The target is a YjcQ family protein from Eubacteriales.

Target sequence: MFKSTKEFDSAMKDILVQIRDGIAVNSLSSSIDEGDFNAALAECVDRRYLSGLSYQRTMDGKPHFSLTDVRVTYSGLTFIESH

Starting nanobody binder, numbered sequentially along the chain: QVQLQESGGGLVQAGGSLRLSCAASGSIYRIYGMGWYRQAPGKEREQVAGITRGGSTEYADSVKGRFTISRDNDTVYLQMNSLKPEDTAVYYCAAFAKESRRSPFDYIYWGQGTQVTVSS

Every structure and every effect on binding described here comes from computation rather than experiment.

Is p.Asp106Leu + p.Ile108Asn, in the binder's CDR3 loop, expected to raise or lower affinity?

Result: It is expected to lower it sharply. In the starting design, both residues form backbone hydrogen bonds with target Phe65 and rest against target His64, while Asp106 also makes a salt bridge to target Lys62. The variant has no reliable bound structure. Losing the charge, the nonpolar packing or both could be responsible.

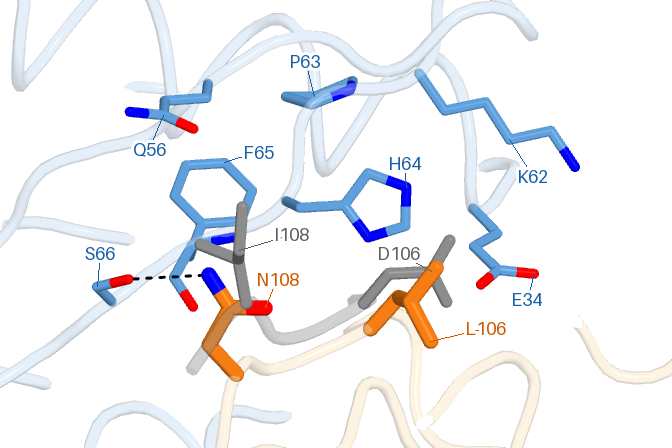
Binder p.Asp106Leu + p.Ile108Asn near target Lys62, His64 and Phe65, with old side chains in gray, new ones in orange and target residues in blue. Only one of the repeated predictions is pictured each time, with dashes for its possible hydrogen bonds; the description keeps to bonds found in a majority of the models.

Does the p.Pro104Arg + p.Tyr107Lys variant bind less well than the best design so far?

Result: Yes, it is predicted to bind less well. Binder Pro104 sits against Phe37 on a target helix, whereas arginine only grazes that area. Lys107 keeps the tyrosine's contact with target Leu67. Flexible, charged side chains may suit these hydrophobic spots less well than rings do.

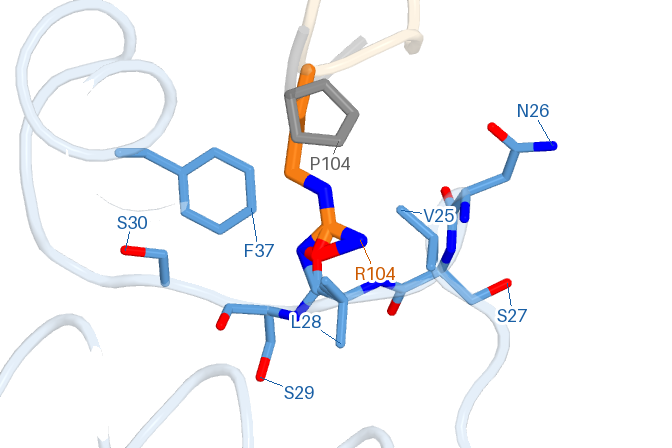
Binder p.Pro104Arg beside target Leu28, Ser30 and Phe37.

Would the nanobody bind better or worse after p.Ser103Asn + p.Tyr107Asn?

Result: Far worse, by prediction. Binder Ser103 has no stable contact to lose, but Tyr107 leans on target Leu67, which a small polar asparagine would probably cover poorly. The variant cannot be placed on the target with confidence, so either CDR3 edit could be to blame.

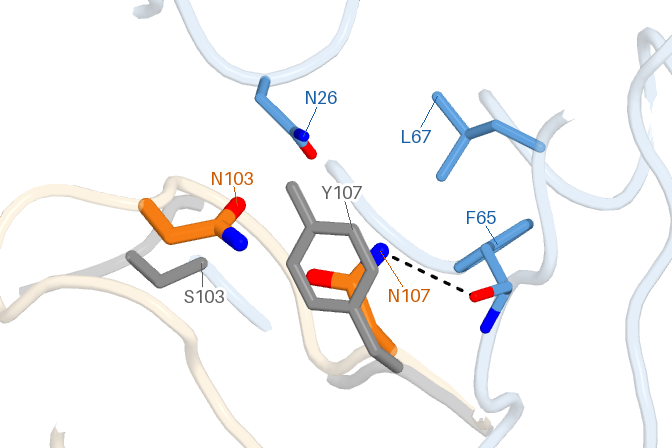
Binder p.Ser103Asn + p.Tyr107Asn with target Asn26, Phe65 and Leu67.

How would binding shift if the binder took on p.Glu58Lys + p.Tyr107Phe?

Result: It is predicted to strengthen, and both edits carry forward. Without its hydroxyl, the ring at binder position 107 keeps target Leu67 and also reaches Val25, Asn26 and Phe65, a largely nonpolar patch. Nearby, the backbone of binder Pro104 gains a hydrogen bond to target Asn38. In CDR2, Glu58 lies against target Met59, while its lysine replacement only skims Met59 and Asp60. The phenylalanine looks the likelier contributor, though neither edit is tested alone.

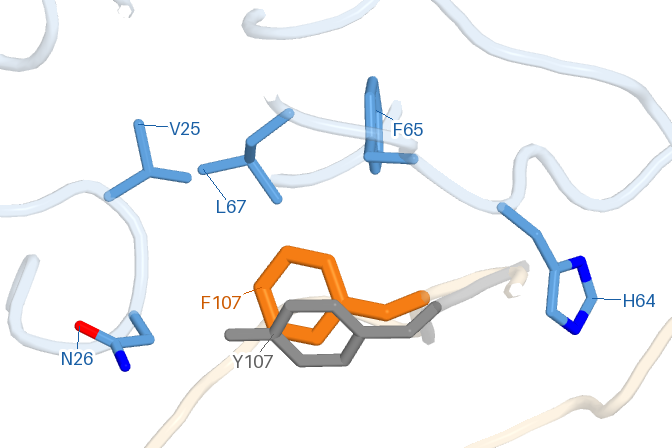
Binder p.Tyr107Phe among target Val25, Asn26, Phe65 and Leu67.

Is p.Lys98Met + p.Phe105Leu an upgrade over the best design so far?

Result: No, it is a large predicted downgrade. Binder Lys98, in CDR3, forms a salt bridge with target Glu34, and neutral methionine finds no lasting partner. Leu105 retains most of the phenylalanine's contacts, including target Val25, Phe37, Leu41 and Phe65, but loses Leu28. The missing charge pair is a plausible cause, although the leucine may contribute.

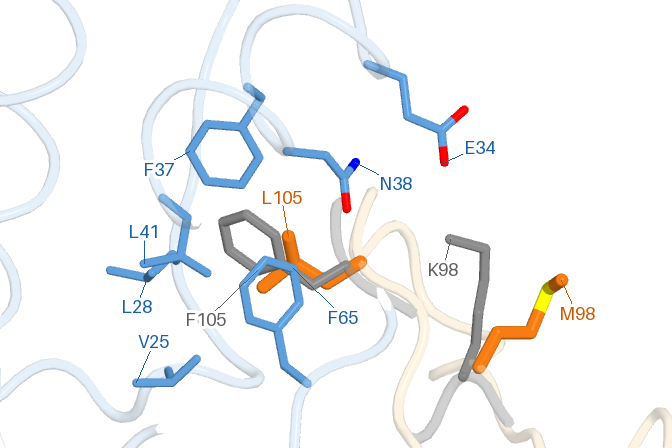
Binder p.Lys98Met + p.Phe105Leu with target Leu28, Glu34, Phe37 and Leu41.

Is binding better after p.Asp106Tyr, or not?

Result: Not better; it is computed to be about the same. The binder's tyrosine gives up the salt bridge to target Lys62 but preserves the packing against His64 and the backbone hydrogen bond with Phe65. A negative charge seems dispensable here, at least when an aromatic ring replaces it. Asp106 stays.

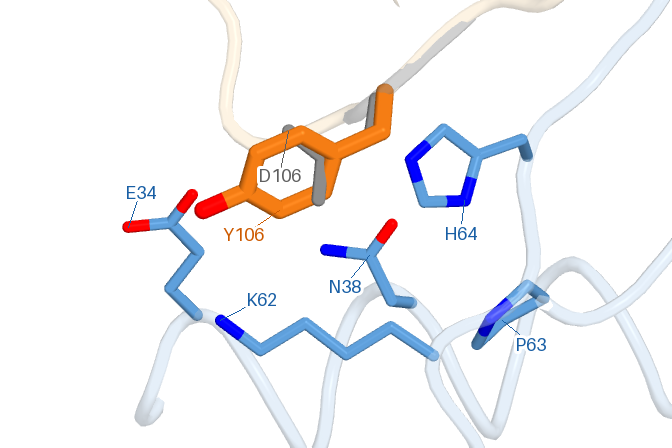
Binder p.Asp106Tyr near target Glu34, Lys62 and His64.

Should we expect p.Asp106Val to enhance or reduce affinity?

Result: Expect a steep reduction. No dependable complex emerges to compare with the aspartate's hold on target Lys62, His64 and Phe65. Since tyrosine is tolerated, charge loss alone is an unlikely explanation. Valine, short and branched near the backbone, may offer neither aspartate's polar interactions nor a ring's broad surface.

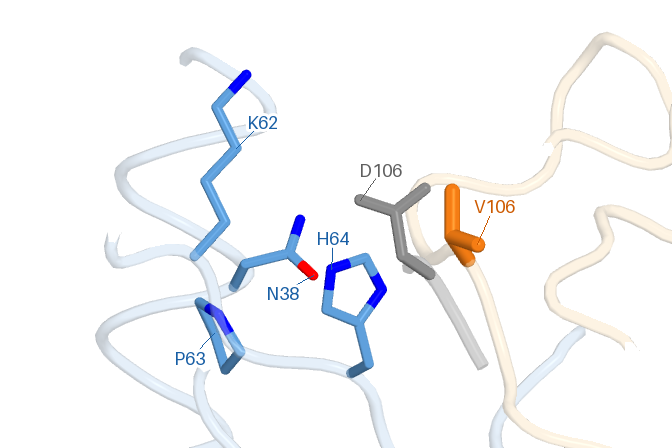
Binder p.Asp106Val near target Asn38, Lys62 and His64.

Does p.Phe96Trp + p.Lys98Ala leave binding weaker than in the best design so far?

Result: Yes, predicted binding is much weaker. Binder Phe96, at the base of CDR3, lies against target Thr58 and His64, where tryptophan may be too bulky. Alanine cannot replace Lys98 in its salt bridge to target Glu34. Both explanations are tentative, because the variant's position on the target is uncertain.

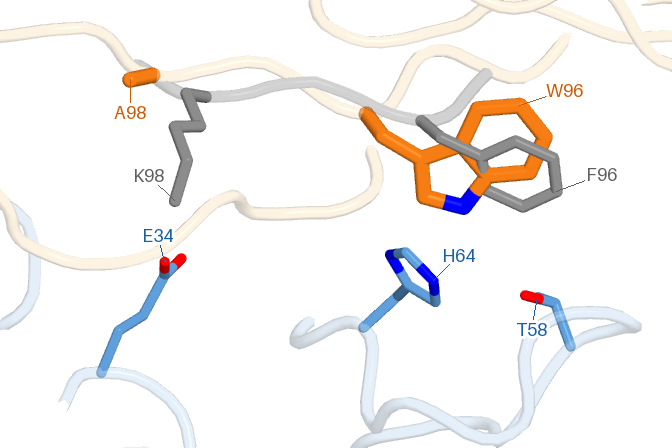
Binder p.Phe96Trp + p.Lys98Ala with target Glu34, Thr58 and His64.

Would binding be better or worse after p.Tyr59Trp + p.Ser103Asn?

Result: Much worse, as modelled. In CDR2, Tyr59 brushes target Met59, while tryptophan makes no steady contact. Binder Asn103 turns serine's faint touch on target Asn26 into packing and a hydrogen bond to its backbone. However, the binder's framework residue Gln47 loses its grip on target Thr58 and Met59. That loss may outweigh the local gain.

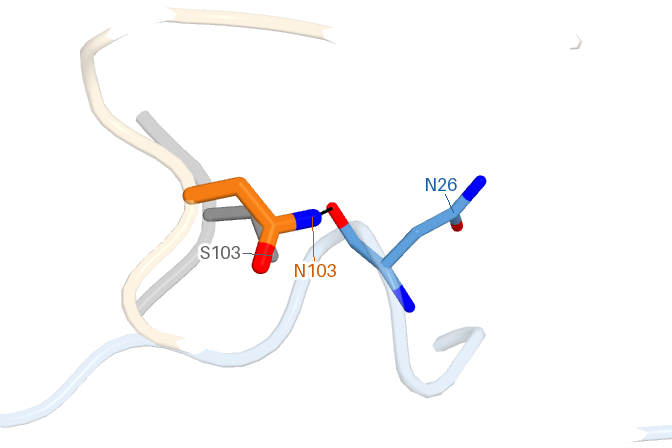
Binder p.Ser103Asn beside target Asn26.

Which way would binding move with p.Phe96Leu + p.Ile108Leu?

Result: It is expected to weaken greatly. Binder Phe96 and Ile108 both press against target His64, with the former also reaching Thr58 and the latter Ser66. Leucine keeps both positions hydrophobic but changes their shapes. With no trustworthy bound structure for the variant, the contacts cannot say which change matters.

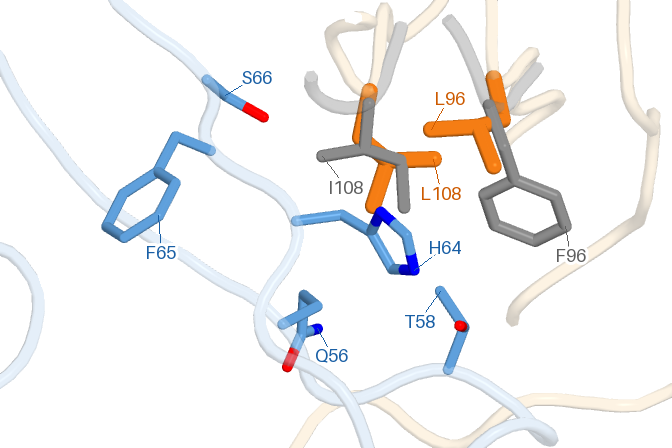
Binder p.Phe96Leu + p.Ile108Leu with target Thr58, His64 and Ser66.

Does p.Pro104Ile count as an upgrade for binding?

Result: No, it is a predicted downgrade. Like proline, the binder's isoleucine contacts target Phe37 and hydrogen-bonds through its backbone to Asn38, and it adds packing against Glu34. Elsewhere, binder Gln47 slips off target Thr58. These contacts do not clearly explain the drop; perhaps proline's rigidity helps hold CDR3 in shape.

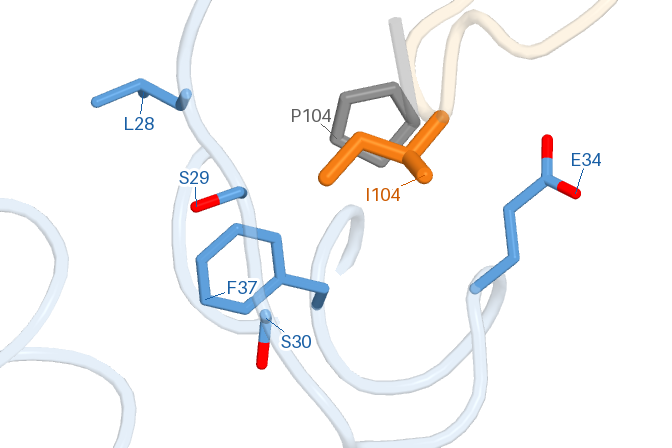
Binder p.Pro104Ile near target Leu28, Glu34 and Phe37.

Does p.Phe96Gln improve binding, or not?

Result: It does not. Predicted binding is far worse, and no convincing bound arrangement appears. The edit swaps the binder ring that covers target Thr58 and His64 for a flexible polar amide. As a lone edit, it suggests that this spot needs nonpolar packing.

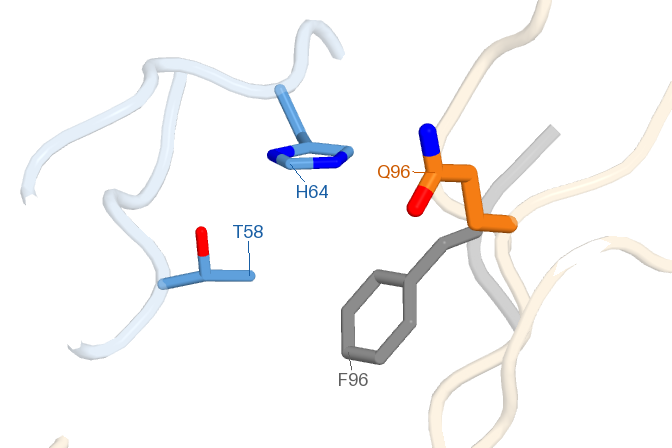
Binder p.Phe96Gln, overlaid on the earlier design's pose, with target Thr58 and His64.

Is p.Phe105Val expected to be affinity-enhancing or affinity-reducing?

Result: It is expected to be enhancing, and the edit is kept. Though smaller, the binder's valine still reaches target Val25, Leu28, Phe37, Leu41 and Phe65, giving up Asn38. Binder Ser103 gains a hydrogen bond to the backbone of target Leu28, and the Asp106 backbone gains one to target Asn38. A compact side chain may let the loop settle more comfortably. There are costs: binder Asp106 loses its salt bridge and approaches the like-charged target Glu34, and binder Phe107 leaves target Phe65.

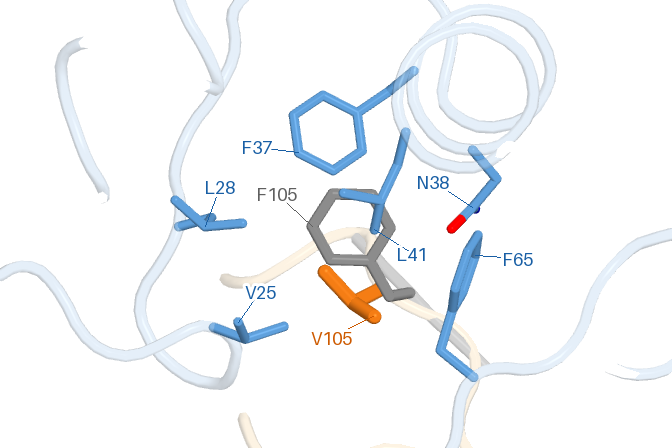
Binder p.Phe105Val among target Val25, Leu28, Phe37, Leu41 and Phe65.

Does the p.Tyr59Trp + p.Ile108Thr variant bind less well than the best design so far?

Result: Yes, far less well in the prediction. Binder Thr108 keeps isoleucine's backbone bond to target Phe65 and adds hydrogen bonds to Gln56, His64 and Ser66, but no longer packs against Phe65. Trp59 again loses the light touch on target Met59. Meanwhile, binder Tyr32, Tyr37 and Gln47 lose hydrogen bonds to target His64, Arg57 and Met59, respectively. The new polar contacts apparently fail to make up for those given away.

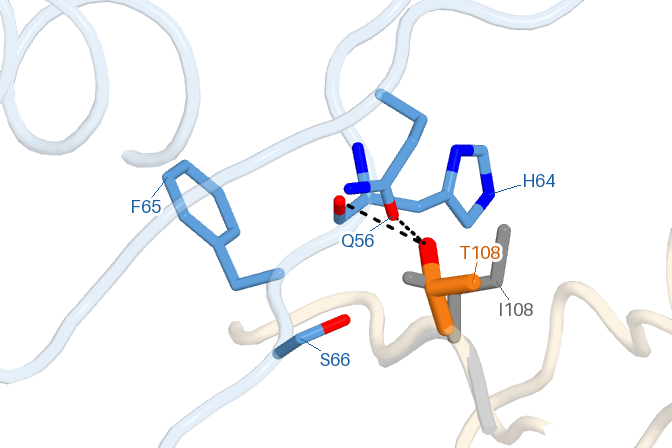
Binder p.Ile108Thr beside target Gln56, His64, Phe65 and Ser66.

Would the nanobody hold the target better or worse after p.Ile28Thr + p.Asp106Trp?

Result: Better, by prediction, so both edits carry forward. Binder Trp106 replaces aspartate's charge repulsion with a hydrogen bond to target Glu34. Its packing extends beyond target His64 to Glu34, Gly35, Asn38, Lys62 and Pro63, while its backbone bonds to Asn38 and Phe65 remain. The broad indole ring thus spans the target's helix and strand. Binder position 28, in CDR1, has no steady contact before or after, making tryptophan the probable, though unproven, source of the gain.

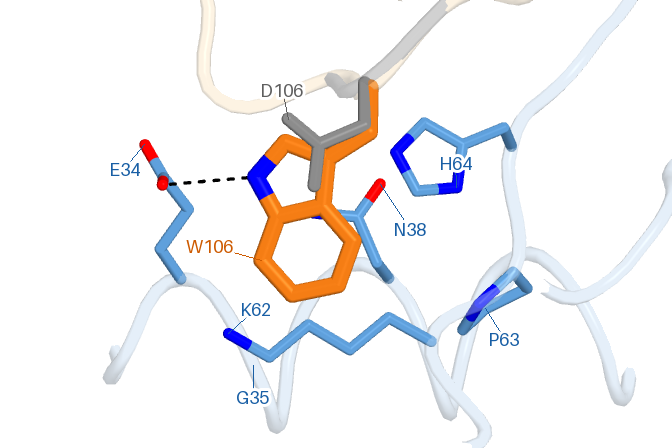
Binder p.Asp106Trp among target Glu34, Gly35, Asn38, Lys62, Pro63 and His64.

How would binding respond to p.Ser103Gly?

Result: It is predicted to stay about level. The binder's serine now only skirts target Val25, Asn26 and Leu28, and glycine is similarly peripheral near Leu28 and Glu34. There seems to be little to lose by removing this side chain. Ser103 is retained.

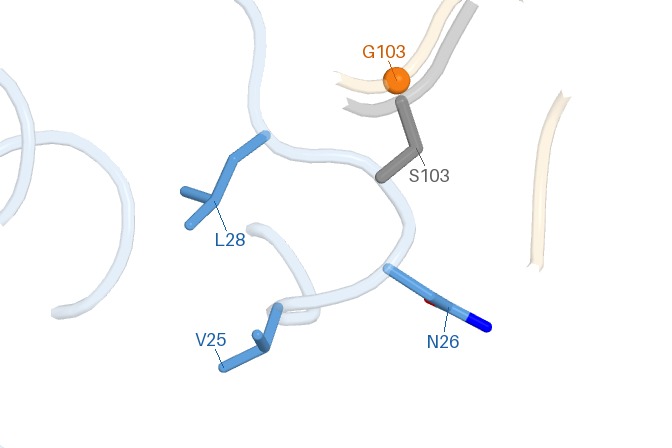
Binder p.Ser103Gly near target Val25, Asn26 and Leu28.

Is the reversion p.Val105Phe an upgrade over the best design so far?

Result: No, it is computed to be a downgrade. The restored binder ring reaches target Leu67 but loses valine's contacts with Leu28 and Phe37, and binder Phe107 comes away from target Val25. Valine is now favored in both directions of the swap, supporting the idea that this hydrophobic patch fits a compact residue better.

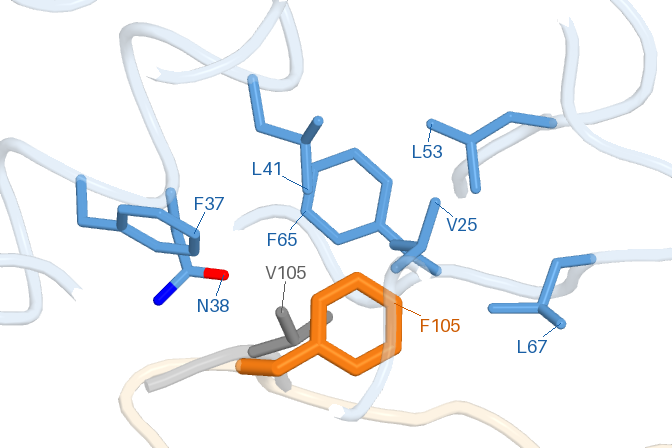
Binder p.Val105Phe with target Val25, Phe37, Leu41, Phe65 and Leu67.

Is binding better after p.Phe96Tyr + p.Ile108Met, or not?

Result: No, it is modelled as worse. Binder Tyr96 covers target Thr58 and His64 as phenylalanine does. Met108 keeps the backbone bond to target Phe65 and adds one to Ser66, but trades packing against Phe65 for Gln56. Binder Tyr37 also loses its hydrogen bond to the backbone of target Arg57. The added hydroxyl or the more flexible methionine could be at fault; the contacts do not settle it.

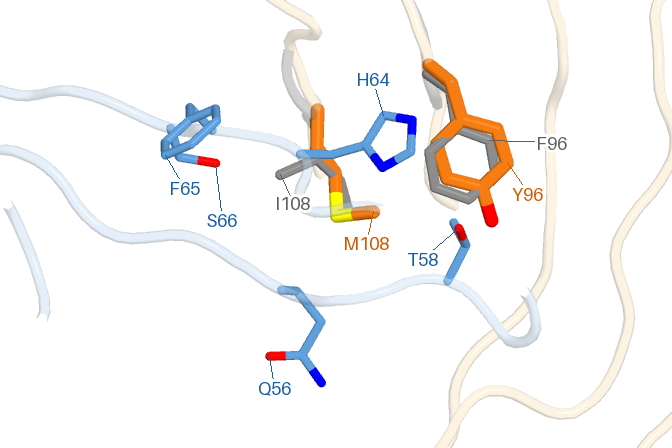
Binder p.Phe96Tyr + p.Ile108Met with target Gln56, Thr58, His64 and Phe65.

Is p.Phe96Leu + p.Phe107Asp expected to raise or lower affinity?

Result: It is expected to do neither, and the edits are not kept. Binder Leu96 maintains the packing against target Thr58 and His64. Asp107 exchanges the ring's contacts with target Val25, Asn26 and Leu67 for a hydrogen bond to Asn26. Leucine at 96 is therefore workable here, so its earlier failure may reflect the accompanying p.Ile108Leu or the different CDR3 around it.

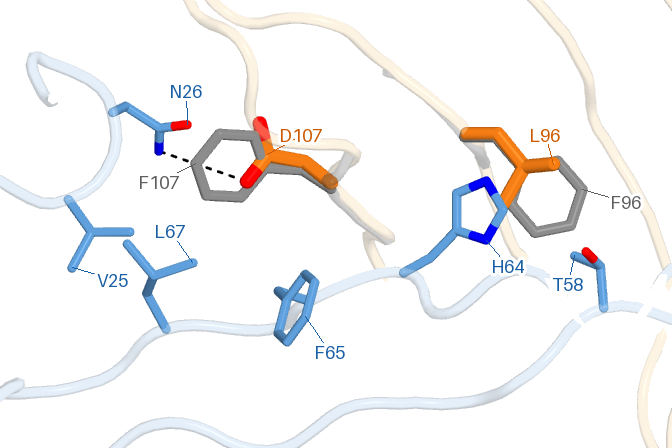
Binder p.Phe96Leu + p.Phe107Asp with target Asn26, Thr58, His64 and Leu67.

The best design overall carries p.Ile28Thr + p.Glu58Lys + p.Phe105Val + p.Asp106Trp + p.Tyr107Phe. It is predicted to bind far better than the starting nanobody, with a confidently modelled interface.

Final sequence: QVQLQESGGGLVQAGGSLRLSCAASGSTYRIYGMGWYRQAPGKEREQVAGITRGGSTKYADSVKGRFTISRDNDTVYLQMNSLKPEDTAVYYCAAFAKESRRSPVWFIYWGQGTQVTVSS

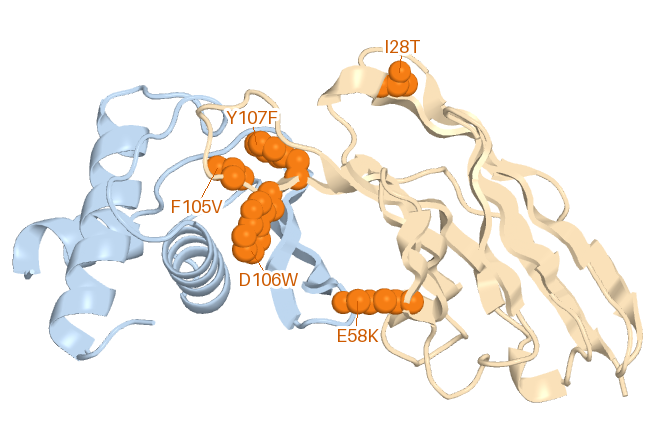
The final complex, with the target in pale blue, the binder in pale orange and side chains that differ from the start as orange spheres.

For this target, the predictions favor a CDR3 that pairs its backbone with target Phe65 through binder positions 106 and 108. Around that pairing, they favor proline at 104 against target Phe37, a compact valine at 105 in the hydrophobic patch, and tryptophan at 106 reaching from target Glu34 to His64. Phenylalanine suits binder position 107, though aspartate is tolerated in one pairing. Position 96 appears to need a nonpolar side chain against target Thr58 and His64.

The predictions also support keeping binder Lys98 for its salt bridge to target Glu34, and Ile108 for its packing along the target strand, although both are only changed alongside other edits. The hydrogen bonds from binder Tyr32, Tyr37 and Gln47 look worth preserving too. Binder edits to avoid are glutamine at 96, isoleucine at 104, a return to phenylalanine at 105 and valine at 106. Tryptophan at 59 and asparagine at 103 are suspect, appearing only in pairs predicted to bind far worse, even when those pairs add new hydrogen bonds.